Side-chain changes in a nanobody against the minor pilin ComGF

The starting design was a 126-residue nanobody modeled with its CDR2 and CDR3 loops against strands and an acidic loop of ComGF, a competence type IV pilus minor pilin from Coprobacillaceae. All structures and changes in binding were computed, not measured.

Target: MNNNQDIAVGAKQLADYLLVSKIKTYSEDIGYYDDKGEENTIIFEKRRLVKTPGYEILITDIDDVLFFEKDAYMYMTVTRKNQKYTYMICDLYRKQETYVEE

Starting design: QVQLVETGGGLVQPGGSLRLSCTASGFTFSNFIMNWVRQAPGKGLEWLSGIYSLGRRIYYADSVKGRFTISRDNAKNTLYLQMNSLQPDDTAVYFCAKAARNYDMEQLTVGDLDYWGQGTQVTVSS

Predicted structure:
């Protein structure tokens, strides 16, 4: 039974979006500028992980999402049916946090 | 520069209530986890509660759960702590503190808090 296969796919898609982006904020939501300079926001609502504008659903049927930083990596933990799945979604060393002096 | 200023402390009888406020300046308040920490006389720092940047996710220490309520108003750059059912062992200096980064709050320690206010005294006396 692949309880997390769709979650893993959504996490990879999110990581791909963030790879080419400039992170604006990353707390309860993620705000970022894409490679065209347009602002996008990743939100959790109605049991879905969603990219806006455009309301692109990345993951469905989830109970919770937590974004957090550890050791200059951004992680996402998704909760479904009392199980938690954690994915590294961004390397912050290569974004703003580790390049202050570059 | 970053400033955090606590107000609302004072003397209250057991069973009473107080509301603390913390006004923030010098940083984008709405981007950061904010926290309340207290220090009773002769004791170490005790983390009480934290609130994520948008106010949707909140954590409490077991010692205050059910009695204290943290909240924030990002339009006013202000953090609040509503304290109900106060008892003498709640007597302490209460500090507002900013987390340095967006950490997992279940793993957060007082060492992860980079800026602190001067504190406000709360005294609960019978």

Numbering is sequential along each chain, not by an antibody scheme. Binder residues 52 to 57 in CDR2 gathered around target Glu28, while CDR3 lay along target Phe67 to Glu69.

The first variant was S53N/D104L/M105L. Binder Ser53 had hydrogen-bonded to target Ser27, Asp104 had rested against target Phe68, and Met105 had no lasting contact. The thing to know is that this combination strengthened the predicted interaction, becoming the working design. Asn53 added hydrogen bonds to target Asp29 and the Glu28 backbone, and Leu104 gave Phe68 a nonpolar neighbor. Either could have helped, though nearby contacts also shifted.

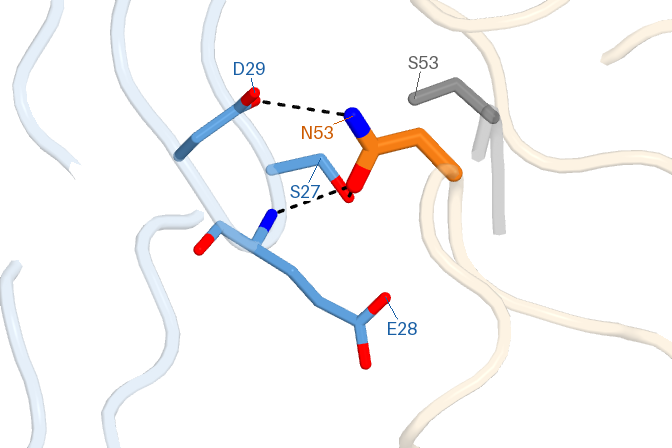
S53N beside target Ser27, Glu28 and Asp29, with the old side chain gray, the new one orange and target residues blue. In every panel, a dashed line is a polar contact in that particular model; the text goes by what most predictions agree on, which may be fewer bonds.

R57N replaced a CDR2 arginine that formed a salt bridge with target Asp64 and touched Leu66, close to Lys84. Its predicted affinity exceeded that of the working design, and it was kept. Asn57 hydrogen-bonded to target Glu28 and Asp64. A neutral amide probably satisfied these acids without repelling the positive lysine.

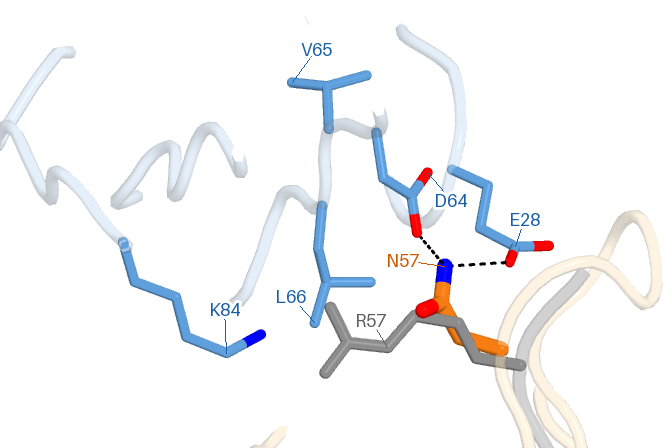
R57N among target Glu28, Asp64, Leu66 and Lys84.

T28P/L54P/L104Y changed binder Thr28, a CDR1 residue without steady contact, Leu54, which lay against target Glu28 and Asp29, and Leu104, beside target Phe68. This variant was predicted to bind far less tightly than the working design and was dropped. Tyr104 additionally reached target Leu66, but Pro54 lost the backbone hydrogen bond to Glu28, and binder Asn53 lost contacts too. Proline lacks a backbone NH and may have distorted CDR2.

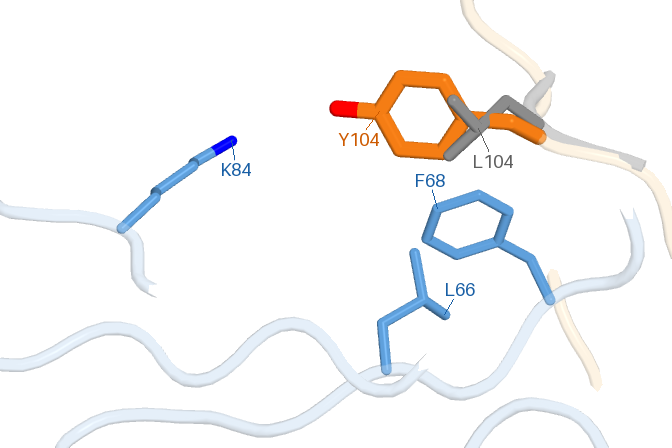
L104Y near target Leu66, Phe68 and Lys84.

G55I/N102D/Y103V altered both contact loops. Gly55 had bonded through its backbone to target Glu28, Asn102 to the backbone of target Tyr26 and Glu69, and Tyr103 had leaned on that same Glu69. The substitutions were predicted to weaken binding greatly and were discarded. No reliable arrangement of the complex emerged, so contacts could not explain the loss.

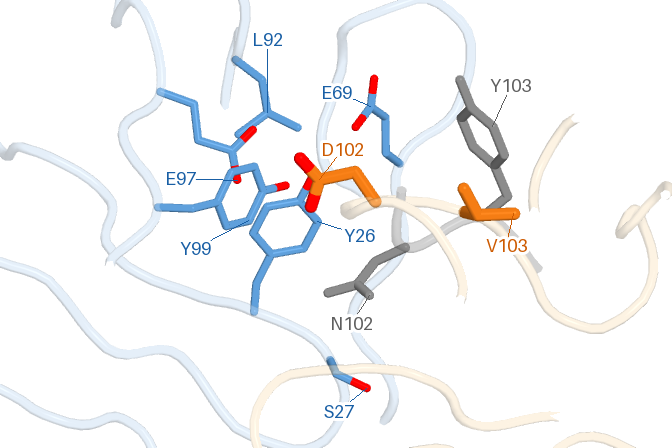
N102D and Y103V laid onto the earlier design's pose, near target Tyr26, Ser27 and Glu69.

F27V/G55D replaced binder Phe27 in CDR1, which grazed target Glu101, and Gly55, beside target Glu28. The modeled complex suggested much looser binding, so the working design stood. Asp55 kept the backbone bond, Val27 made no lasting contact, and binder Arg56 stopped packing against target Asp64. An acid beside Glu28 may have been repelled, or the smaller valine may have unsettled CDR1.

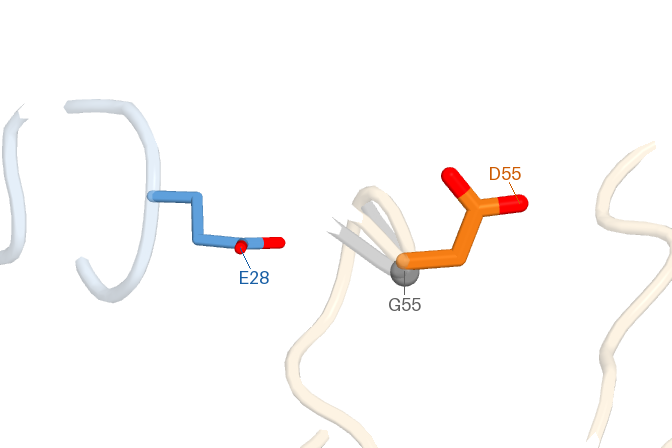
G55D beside target Glu28.

I58T/Q107D changed a CDR2 and a CDR3 residue, neither in steady contact with the target. Predicted affinity rose relative to the working design, and both substitutions were carried forward. Thr58 and Asp107 made no steady contacts either, leaving the gain unexplained.

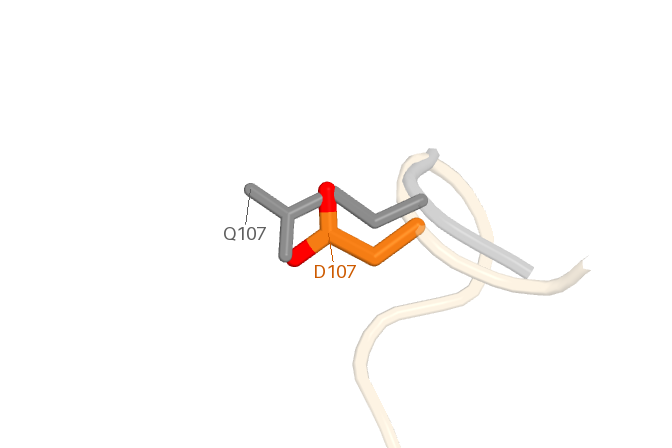
Q107D, with no target residue close enough to draw.

N57Y replaced the amide that bonded to target Glu28 and Asp64. This substitution greatly weakened the predicted interaction and was not kept. Tyr57 touched both acids and bonded to Asp64, but lost its hydrogen bonds to Glu28, while binder Asn53 and Arg56 also gave up bonds. The ring was probably too bulky for CDR2 to seat closely.

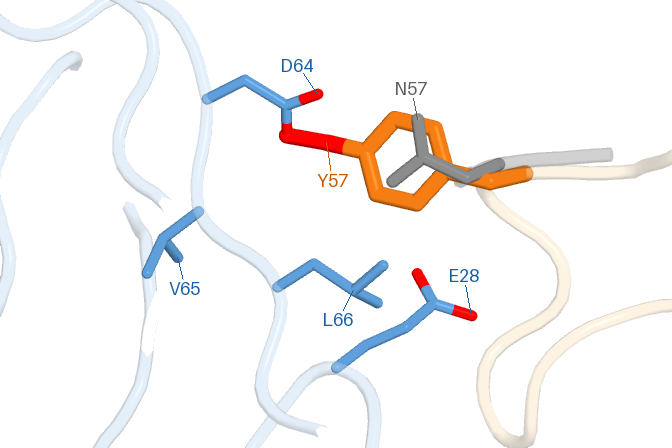
N57Y among target Glu28, Asp64, Val65 and Leu66.

N31F/N53H/L104D changed CDR1's Asn31, against target Thr25, along with Asn53, bonded to target Ser27 through Asp29, and Leu104, against target Phe68. Its computed affinity trailed far behind that of the working design, which stayed. Phe31 added contact with target Lys24, and His53 preserved the hydrogen bonds, although binder Tyr103 left target Glu69. The contacts explained little, but returning an acid to the nonpolar Phe68 may have been costly.

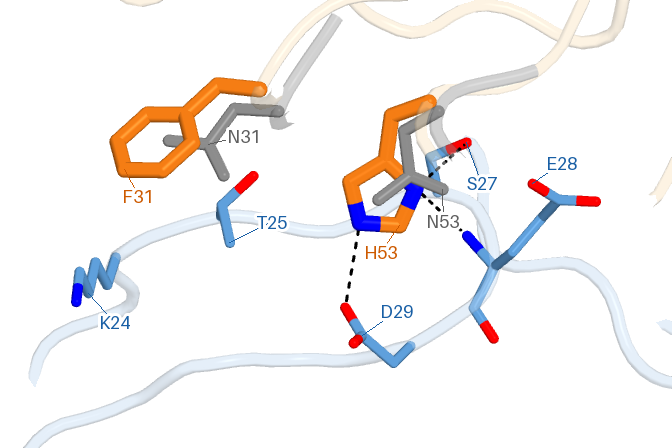
N53H and N31F with target Lys24, Thr25, Ser27, Glu28 and Asp29.

G55N/N102F revisited the glycine at target Glu28 and the asparagine bonded to target Tyr26 and Glu69. The variant was expected to bind less tightly than the working design and was set aside. Both positions kept the bonds made by their own backbones, but Phe102 packed against target Thr25 and Tyr26 without the hydrogen bond to Tyr26. That loss, or reduced flexibility at binder position 55, could have been responsible.

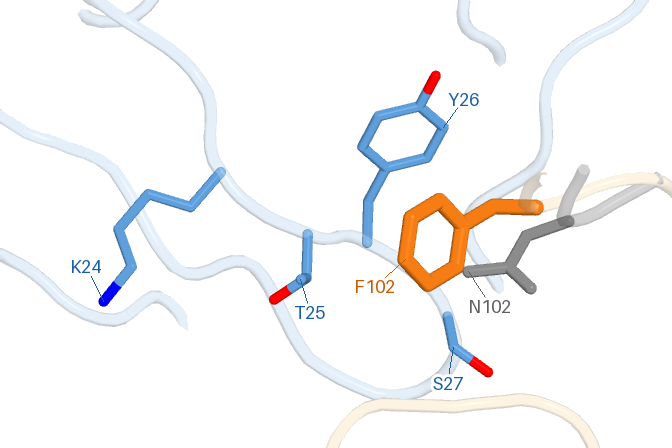
N102F beside target Lys24, Thr25, Tyr26 and Ser27.

Y52K/R56G/Y103H replaced Tyr52, against target Glu28 and Leu66, Tyr103, against target Glu69, and Arg56. That arginine had bonded to the backbone of target Glu28 and Val65, touched Phe44 and formed a salt bridge with Asp64. The calculations predicted much weaker binding, and the variant was dropped. It could not be placed with confidence, so blaming the missing arginine remained a guess.

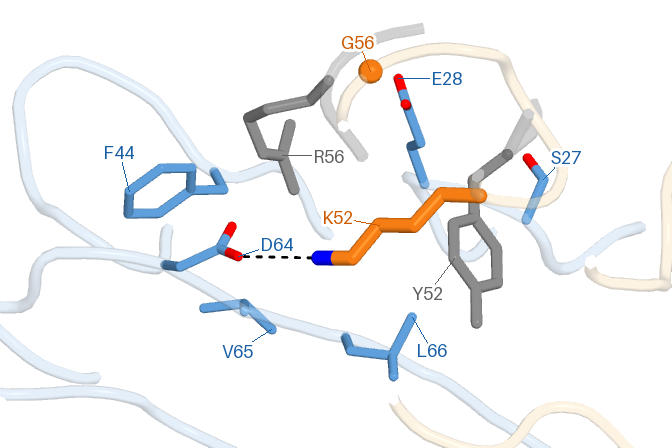
R56G and Y52K with target Glu28, Phe44, Asp64 and Leu66.

L54G removed the side chain lying against target Glu28 and Asp29. The model suggested far looser binding than the working design, so leucine stayed. Gly54 retained the backbone bond but none of the packing. Leucine probably supplied useful surface contact, even beside acids, and may have steadied the loop.

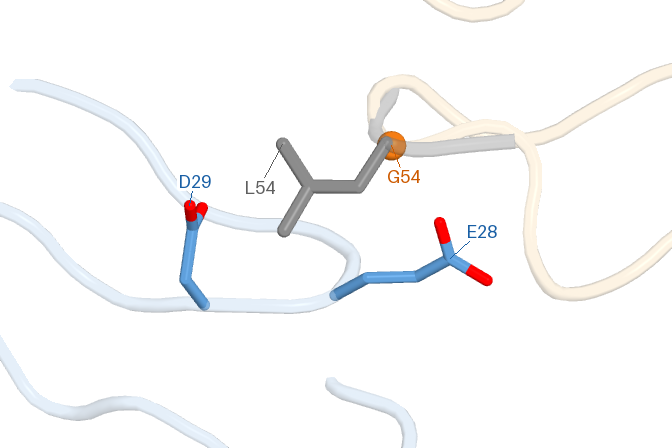
L54G beside target Glu28 and Asp29.

G55I/R56F/N57R rewrote a stretch whose backbone held target Glu28, with Arg56 and Asn57 also engaging target Asp64. Predicted affinity fell steeply, and the working design was retained. With no dependable model of the complex, the cause could not be traced.

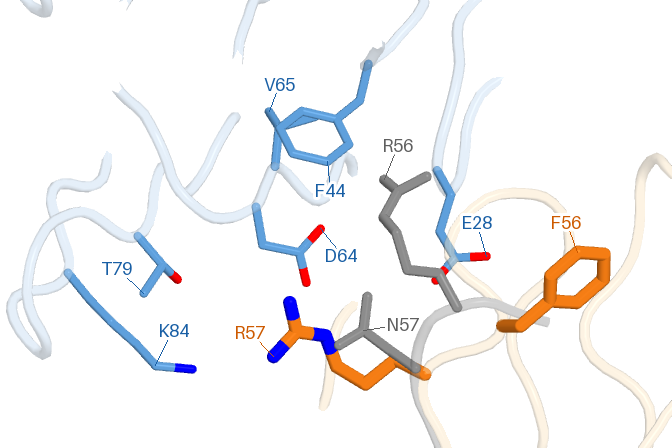
N57R and R56F laid onto the earlier design's pose, near target Glu28, Phe44, Asp64 and Lys84.

N57R/R101F changed the asparagine bonded to target Glu28 and Asp64, and the CDR3 arginine paired with target Glu69. The main point was a much weaker predicted interaction, and neither substitution was kept. Arg57 regained its salt bridge to Asp64 but again approached target Lys84, while Phe101 only brushed Glu69. Renewed repulsion and the lost CDR3 salt bridge plausibly both contributed.

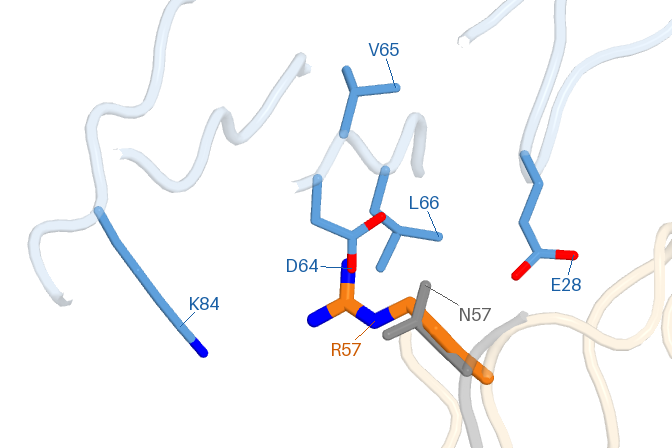
N57R among target Glu28, Asp64, Leu66 and Lys84.

R56H/Y103A shortened the arginine spanning target Glu28, Phe44, Asp64 and Val65, and the tyrosine on target Glu69. Its predicted affinity fell far short of the working design's, and it was discarded. His56 touched only Glu28, and Ala103 scarcely reached target Phe68 and Glu69. Both side chains seemed too short to replace the lost contacts.

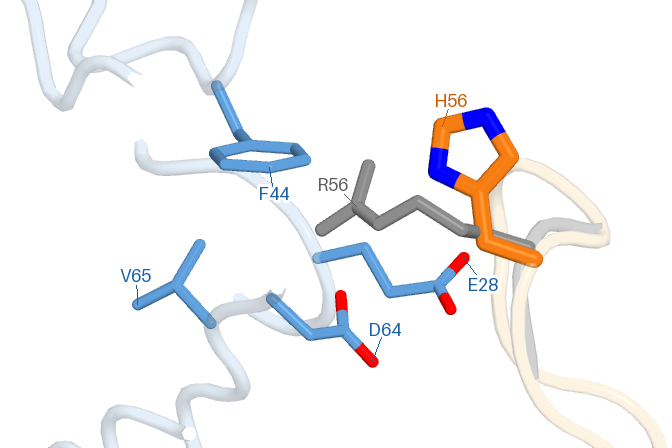
R56H with target Glu28, Phe44, Asp64 and Val65.

Y52W/R56M/R101K enlarged the ring against target Glu28 and Leu66 and replaced the arginines paired with target Asp64 and Glu69. The variant was predicted to bind much less tightly than the working design and was dropped. Its placement was too uncertain to assign a cause.

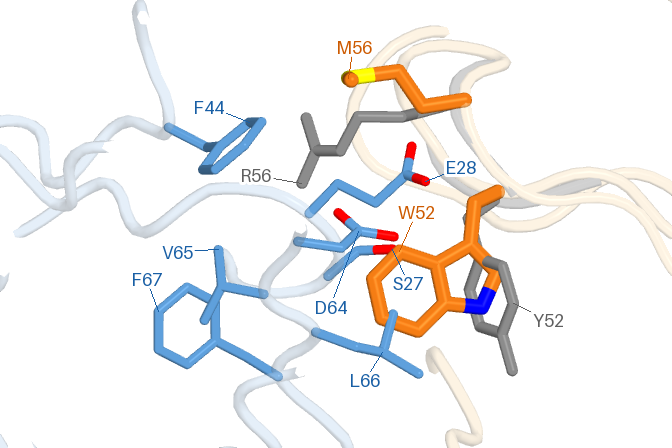
R56M and Y52W laid onto the earlier design's pose, near target Glu28, Phe44, Asp64 and Leu66.

R56K/R101W changed those same salt-bridging arginines. The pair was predicted to weaken binding sharply and was not adopted. Lys56 kept its own backbone bond to target Glu28 and touched Phe44, but lost Asp64 and Val65. Trp101 lay against target Glu69 and Tyr99 without a salt bridge. Positive charge alone apparently could not reproduce the contacts of Arg56's branched guanidinium group, though either substitution could have caused the decline.

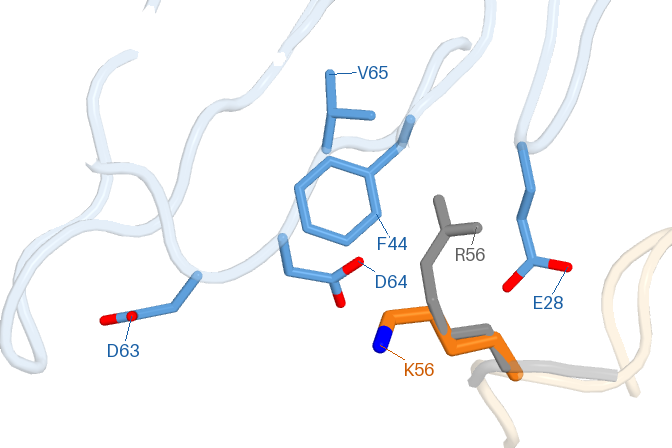
R56K with target Glu28, Phe44, Asp64 and Val65.

The best design overall carried S53N/R57N/I58T/D104L/M105L/Q107D. It was predicted to bind far better than the start, with a confidently modeled interface.

Final design: QVQLVETGGGLVQPGGSLRLSCTASGFTFSNFIMNWVRQAPGKGLEWLSGIYNLGRNTYYADSVKGRFTISRDNAKNTLYLQMNSLQPDDTAVYFCAKAARNYLLEDLTVGDLDYWGQGTQVTVSS

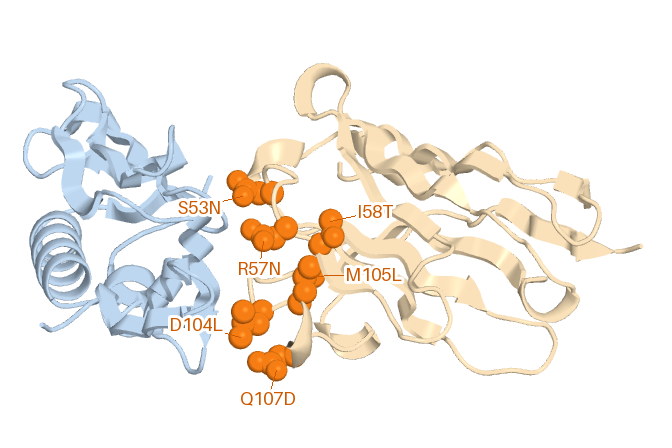
The whole final complex, with the target pale blue, the binder pale orange and side chains that differ from the start as orange spheres.

The predictions favored a CDR2 whose backbone held target Glu28. The clearest evidence, from single substitutions, supported leucine over glycine at binder position 54 and a small neutral amide over arginine or tyrosine at 57. Combined substitutions suggested keeping binder Tyr52 for packing, Asn53 for hydrogen bonds, Gly55 for loop shape, and Arg56 to reach target Phe44, Asp64 and Val65.

In CDR3, also on combined evidence, they favored Arg101 and Tyr103 at target Glu69, Asn102 at the target Tyr26 backbone, and nonpolar Leu104 against target Phe68. Binder Thr58 and Asp107 helped as a pair for no visible reason. The changes to avoid were proline or added bulk in CDR2, any tested replacement of Arg56, and aromatic rings in place of side chains making salt bridges or hydrogen bonds.